Student: What surface does this 66-residue minibinder cover? The target is a DUF4325 domain-containing protein from Chromatiaceae, possibly just one domain of it.

Target: MNPTPERQLVPLQHAAERHFFGMRHAAVPERERIEGFLSEGFEVVIDFAGAAVTQSFVDELVGRLILEQGPGVLQRLVFKNCTDDTRAILRFVAADRLDQYLKNNTH

Starting binder: MEDDFTEKEIVIKIQAEVALLSAFDNPSFDLKELYKSAKKAKKKMKNKDYKEAMEAILDAIKKEIQ

In silico complex, binder last:
């Protein structure tokens, strides 16, 4: 049996606590940490426990990953402890950035 | 409504949506809705290779739903 790729955990609780300067800005360090793990060949678990996220936070965190790396990145991400609202935001943001990615790369 | 995506791009979109939904803890309901949408998209496709790719995606969704 082939082993599962190693996974790295990115807890978002502390980023949400720092949102008083703007939710998009709070996402940038977390996205950069995710990018670092992805560049090293890991899968990444993004833990939404304790995080109240906005559309702009999710777009900067995950939407930008999809746009810049392509939709294949989604196979290397796991979203844990999402509320229904967080899941809906993730779906909306991912769909929007995927459409943008395809228009940028195939038209 | 305008259709800006080719049949190949539609396959890529559906594959990506499967990966997205499968990344959550409890994907079954959303995957069932995606299955319906993907089946409808397959019916509209003319290229037999992309239709076959869509059939494989539909089979994968069914296995994941149970």
């Amino acid at each position: 049996m082939n082993p599962t790729p190693e996974r790295q955990l990115v807890p978002l609780q502390h980023a949400a606590e720092r949102h008083f300067f703007g939710m998009r800005h709070a996402a940038v360090p977390e996205r950069e940490r995710i990018e670092g793990f992805l560049s090293e060949g890991f899968e990444v678990v993004i833990d939404f426990a304790g995080a109240a996220v906005t559309q702009s936070f999710v777009d900067e965190l995950v939407g930008r990953l999809i746009l810049e790396q392509g939709p294949g990145v989604l196979q290397r991400l796991v979203f844990k402890n999402c509320t229904d609202d967080t899941r809906a935001i993730l779906r909306f943001v991912a769909a929007d950035r995927l459409d943008q990615y395809l228009k940028n790369n195939t038209h | 409504m305008e259709d800006d995506f080719t049949e190949k791009e539609i396959v890529i979109k559906i594959q990506a949506e499967v990966a997205l939904l499968s990344a959550f803890d409890n994907p079954s309901f959303d995957l069932k809705e995606l299955y319906k949408s993907a089946k409808k998209a397959k019916k509209k496709m003319k290229n037999k290779d992309y239709k076959e790719a869509m059939e494989a995606i539909l089979d994968a969704i069914k296995k994941e739903i149970q």

Tutor: All structures and binding effects here are computed, and none is measured. The binder's first helix and neighboring loops lie across the target's Leu74, Phe79, Leu90, Leu98 and Leu102. Phe79 belongs to a strand and the leucines to helices. Around this hydrophobic surface sit the target's charged Arg87, Arg91 and Asp99.

Student: The first round gives the binder leucine in place of Ile12 and Lys13, aspartate in place of Ala23 and glutamine in place of Phe24. Is that a stronger or weaker binder?

Tutor: A much weaker one is predicted, with no reliable placement on the target. Originally, Ile12 and Lys13 meet the target's Leu102, Lys13 pairs with its Asp99, and Ala23 and Phe24 rest on its Phe79. Losing a salt bridge and putting polar groups against an aromatic ring could both hurt. The starting design remains the running best.

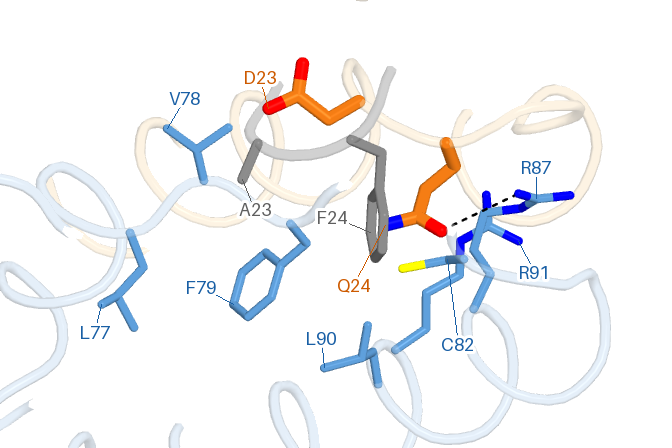
Glutamine in place of Phe24 and aspartate in place of Ala23 near target Phe79 and Leu90, with old side chains gray, new ones orange and target residues blue. In every panel, a dashed line is a polar contact in that particular model; only those that persist from model to model count as bonds in the text.

Student: How would aspartate in place of Ala19 and glycine in place of Ala23 change the interaction?

Tutor: They would strengthen it, by prediction, and both enter the running best. In the first helix, Asp19 keeps alanine's contact with target Leu74 and Gln75 and adds a hydrogen bond to Gln75. Gly23 gives up packing on target Phe79 but retains their backbone hydrogen bond. Binder Asp25 also gains a bond to the backbone of target Asn81. Either replacement could be responsible.

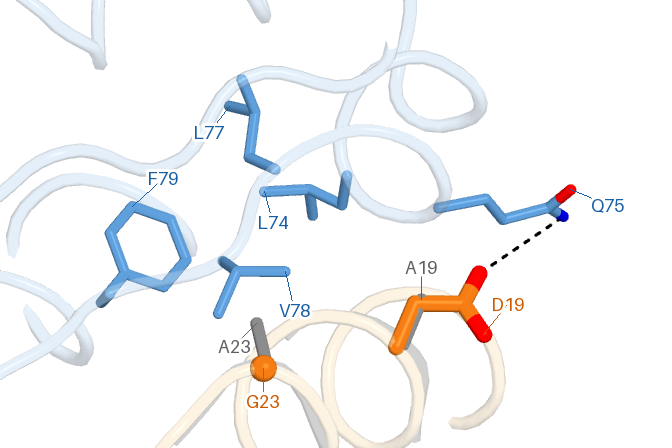
Aspartate in place of Ala19 and glycine in place of Ala23, beside target Leu74, Gln75 and Phe79.

Student: Is a variant with proline in place of Phe5 and phenylalanine in place of Ile12 worth pursuing?

Tutor: No, it is predicted to bind worse. From its loop, Phe5 lies against target Asp99, Leu102 and Lys103, whereas proline makes no lasting contact. Phe12 merely touches target Leu102 as isoleucine does, so the missing ring at position 5 is the likelier cause.

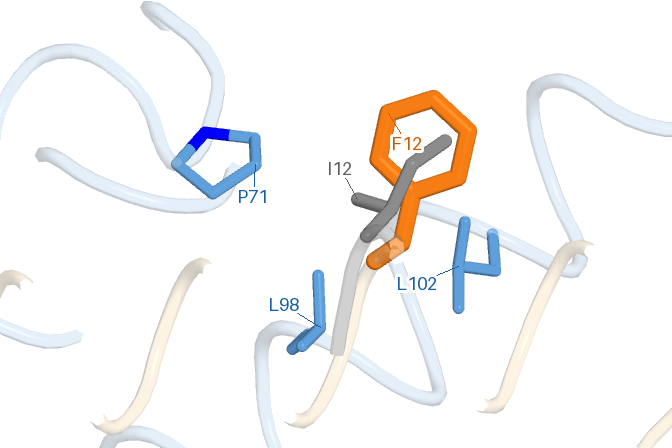
Phenylalanine in place of Ile12, near target Leu98 and Leu102.

Student: Will leucine in place of Phe5, aspartate in place of Glu17, valine in place of Leu20 and glutamate in place of Asp25 let the binder engage more strongly?

Tutor: No, far less strongly in the prediction. Leu5 loses the ring's contacts, and the shorter Val20 no longer reaches target Phe79. Asp17 preserves a salt bridge with target Arg91, and Glu25 adds contacts with target Lys80 and Arg87, so reduced hydrophobic packing seems the better explanation.

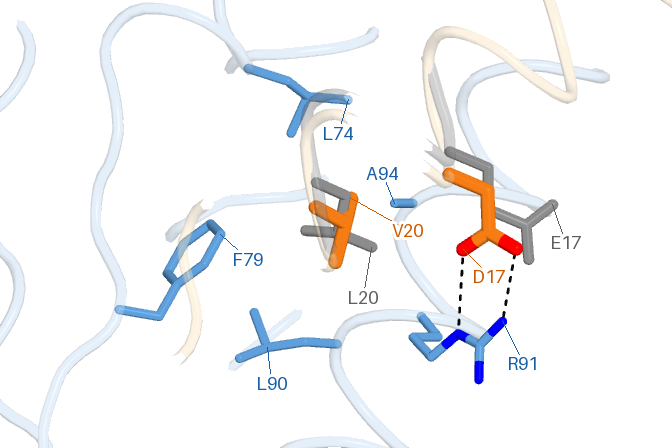
Valine in place of Leu20 and aspartate in place of Glu17, near target Leu74, Phe79 and Arg91.

Student: State how alanine in place of Lys13 alters the interaction.

Tutor: The predicted interaction is greatly diminished. Lysine lays its long chain against target Leu98 and Leu102 and pairs its positive tip with Asp99. Alanine only grazes Leu98. This lone replacement shows that Lys13 matters in the model, probably for both its reach and its charge.

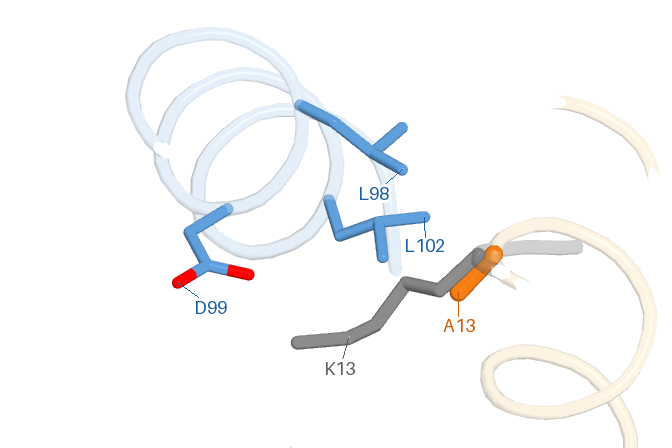
Alanine in place of Lys13, facing target Leu98, Asp99 and Leu102.

Student: With glutamate in place of Lys13 and isoleucine in place of Glu17, is the binder stronger or weaker than the running best?

Tutor: Much weaker, as modelled. Glu13 still touches target Leu98 but loses Leu102 and the bridge to Asp99, which its negative charge may repel. Ile17 cannot pair with target Arg91, and binder Phe5 also slips off Asp99 and Leu102.

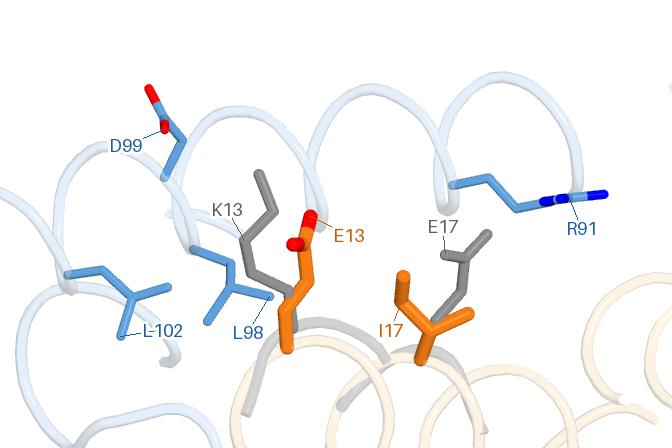
Glutamate in place of Lys13 and isoleucine in place of Glu17, with target Arg91, Leu98 and Asp99.

Student: What would tyrosine in place of Phe5, glutamine in place of Glu17, lysine in place of Gly23 and alanine in place of Asp25 do?

Tutor: They would sharply weaken predicted binding, leaving no trustworthy bound arrangement. Lysine may crowd the spot where Gly23 bonds to the target's strand. Gln17 lacks the charge to bridge target Arg91, and Ala25 has no side-chain group to bond with target Asn81. These possibilities cannot be separated.

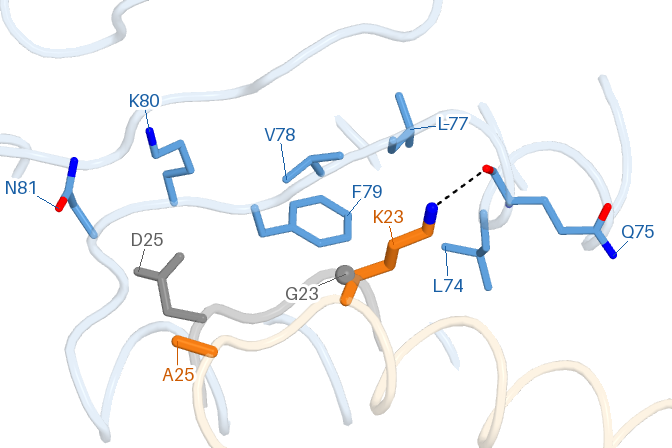
Lysine in place of Gly23 and alanine in place of Asp25, near target Phe79, Lys80 and Asn81.

Student: Is serine in place of both Thr6 and Ala16 worth pursuing?

Tutor: Not for binding, which is predicted to be about unchanged. Position 6 stays clear of the target, and Ser16, like alanine, just brushes target Pro71, Leu74 and Leu98. Binder Glu9 gains a hydrogen bond to target Thr106 without evident benefit. The running best stands.

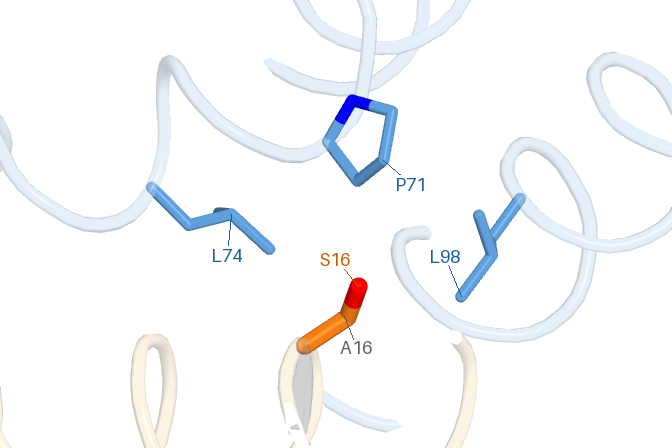
Serine in place of Ala16, near target Pro71, Leu74 and Leu98.

Student: Will glutamate in place of Asp30 make the binder engage more strongly?

Tutor: Yes, the prediction is stronger binding, and Glu30 joins the running best. In the second helix, Asp30 pairs with target Arg91. Glutamate instead pairs with target Arg87 while lying against Arg91, so its extra carbon plausibly lets it use both arginines. The backbone of binder Asp25 also gains a hydrogen bond to Arg87.

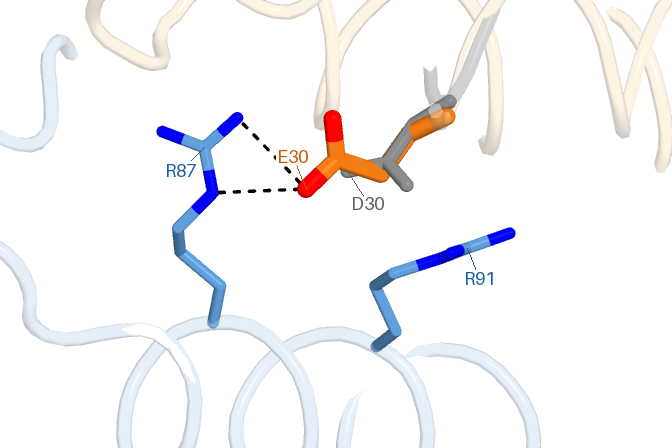
Glutamate in place of Asp30, beside target Arg87 and Arg91.

Student: State the effect of glycine in place of Glu9, valine in place of Leu20, serine in place of Asn26 and methionine in place of Glu33.

Tutor: The computed interaction is much diminished. Gly9 loses target Leu102, and binder Phe5 comes away too. Val20 keeps target Leu74 but loses Phe79 and Arg91, while Met33 gives up a salt bridge to Arg91. Ser26's backbone bonds to target Arg87, apparently too little compensation for these scattered losses.

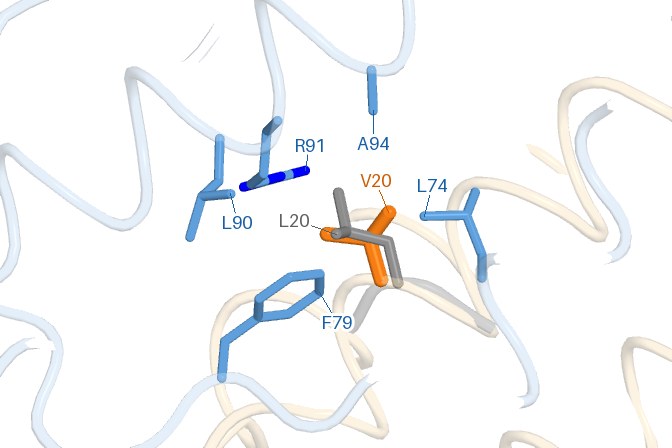
Valine in place of Leu20, near target Leu74, Phe79 and Arg91.

Student: Is the binder stronger or weaker with lysine in place of Glu2, serine in place of Phe5, arginine in place of Glu9 and glutamate in place of Ile12?

Tutor: Far weaker, the model suggests. Position 2 stays off the target, and Arg9 and Glu12 still touch target Leu102. Ser5, however, loses all the ring's packing. That loss may contribute, as may placing a charge at position 12 against a leucine.

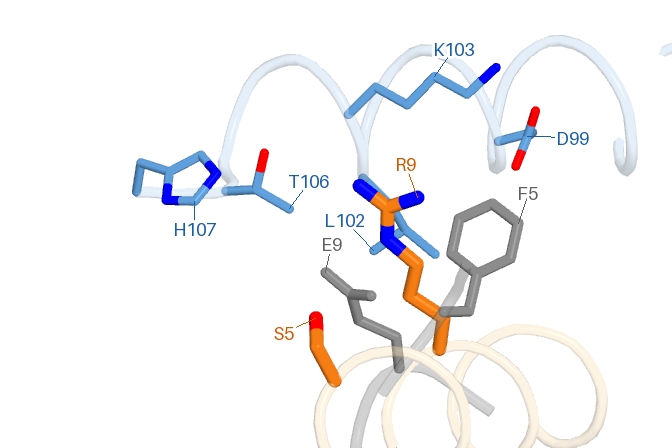
Arginine in place of Glu9 and serine in place of Phe5, near target Asp99, Leu102 and Lys103.

Student: How would methionine in place of both Phe24 and Leu58 change things?

Tutor: They likely wouldn't change predicted binding, so neither is kept here. Flexible, hydrophobic Met24 covers target Phe79, Arg87 and Leu90 as the ring does, though it misses Arg91. Binder Glu17 also loses its bridge to Arg91. Position 58, in the third helix, stays away from the interface.

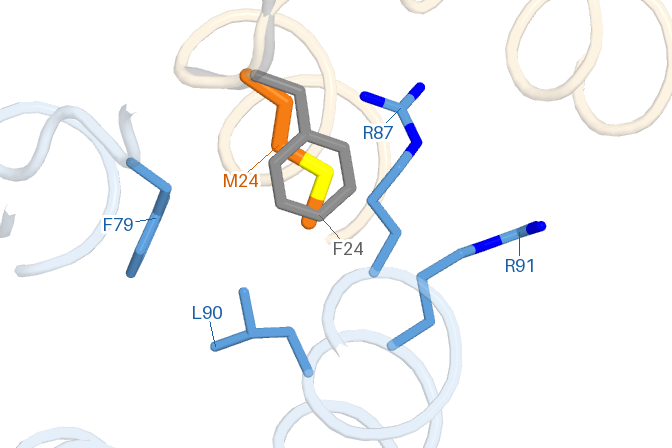
Methionine in place of Phe24, among target Phe79, Arg87, Leu90 and Arg91.

Student: Is it worth pursuing tyrosine in place of Glu2, glutamine in place of Glu9, glutamate in place of Asp25 and lysine in place of Leu58?

Tutor: No, predicted binding is far worse. Positions 2 and 58 remain out of contact, and Gln9 keeps target Leu102. Glu25 trades the bond with target Arg87 for contacts along Val78, Phe79 and Lys80. Binder Glu30 and Glu33 lose their arginine partners, and Glu30 ends up near the target's like-charged Asp84. Perhaps Lys58 disturbs the packing of the binder's helices, but the contacts don't identify the cause.

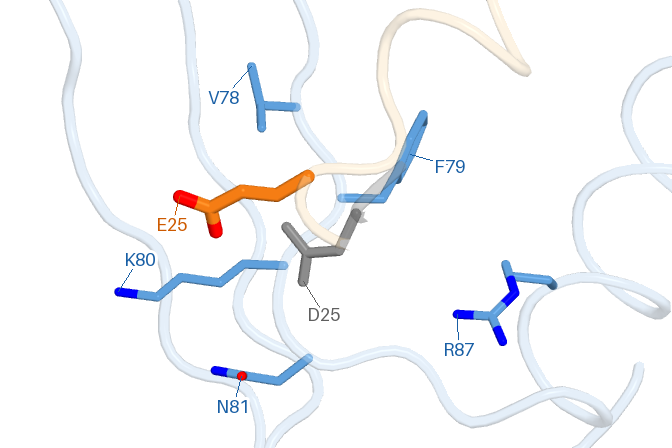
Glutamate in place of Asp25, near target Val78, Phe79, Lys80 and Arg87.

Student: Will methionine in place of Phe24, glutamate in place of Asp25, glycine in place of Glu33 and glutamine in place of Glu55 give stronger engagement?

Tutor: Yes, stronger by prediction, and all four enter the running best. Glu25 keeps the backbone bond to target Arg87, lies against Lys80 and bonds to Asn81's backbone. Met24 again covers target Phe79, Arg87 and Leu90. Gly33 drops the bridge to target Arg91, and position 55 makes no lasting contact. Glu25's reach may help, but it also appears in weaker variants and is never tested alone.

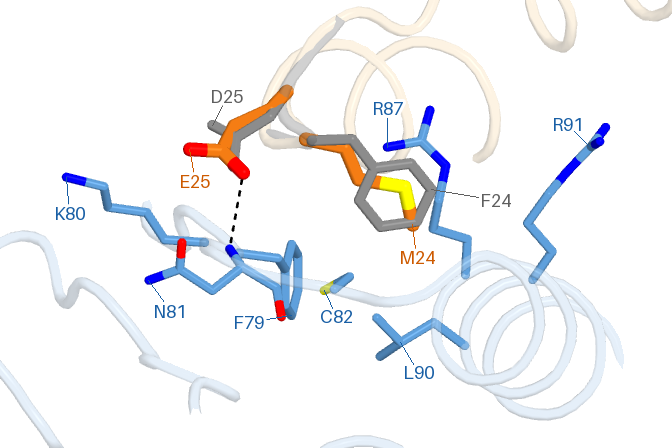
Methionine in place of Phe24 and glutamate in place of Asp25, with target Phe79, Lys80, Asn81 and Arg87.

Student: State what follows from isoleucine in place of Ala16, alanine in place of Glu17, glutamate in place of Leu20 and glutamine in place of Glu25.

Tutor: The predicted interaction is greatly diminished, and no dependable binding position emerges. Glu20 would put a charge where leucine nestles against target Leu74 and Phe79, and Ile16 may be too bulky near target Leu98. Glu17 has no lasting contact to lose, while Gln25's effect on the loop's bonds is unknown.

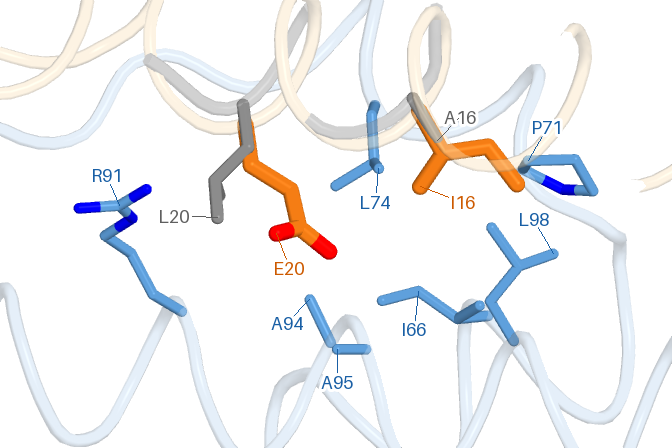
Glutamate in place of Leu20 and isoleucine in place of Ala16, overlaid on the earlier design's pose near target Leu74, Arg91 and Leu98.

Student: Do leucine in place of Phe5 and proline in place of Lys13 make a stronger binder or a weaker one?

Tutor: A much weaker one is expected. Leu5 again fails to hold the target. Pro13 touches target Leu98 and Leu102 but cannot pair with Asp99, and proline may distort the helix, where binder Glu9 loses Leu102. Neither is kept.

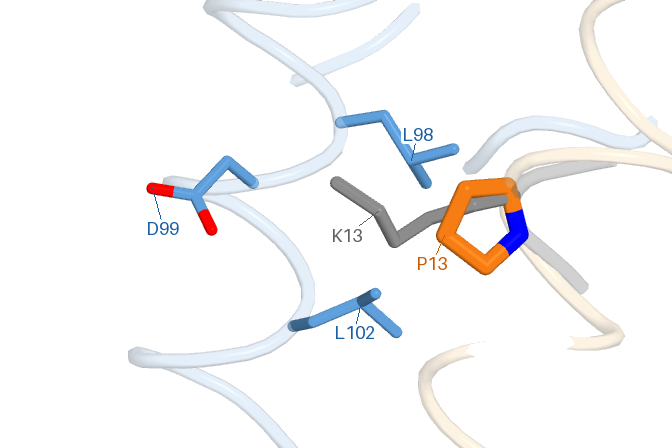
Proline in place of Lys13, facing target Leu98, Asp99 and Leu102.

Student: Which design is best overall?

Tutor: The one from round fourteen, carrying Asp19, Gly23, Met24, Glu25, Glu30, Gly33 and Gln55. It is predicted to bind far better than the start, with a confidently modelled interface.

Final binder: MEDDFTEKEIVIKIQAEVDLLSGMENPSFELKGLYKSAKKAKKKMKNKDYKEAMQAILDAIKKEIQ

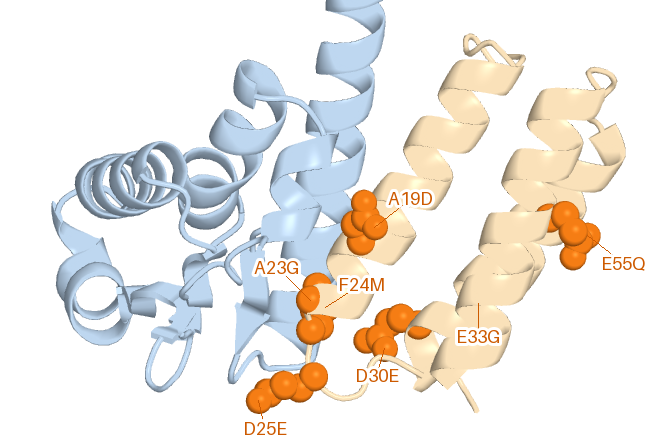
The whole final complex, with the target pale blue, the binder pale orange and side chains differing from the start as orange spheres.

Student: So what does this target want from a binder?

Tutor: The predictions favor a long, positive side chain at binder position 13, spanning target Leu98 and Leu102 to reach Asp99, and glutamate at 30, against target Arg87 and Arg91. Single replacements support both.

Evidence from combined replacements favors phenylalanine at 5 beside target Leu102, leucine at 20 against Leu74 and Phe79, and methionine or phenylalanine at 24 over Phe79 and Leu90. It also supports aspartate at 19 for target Gln75, glycine at 23 bonding to Phe79's backbone, and an acidic residue at 25 near Lys80 and Asn81.

The predictions argue against removing the positive charge at 13, shrinking the side chains at 5 or 20, or putting polar groups at 20 or 24 and larger, charged ones at 23.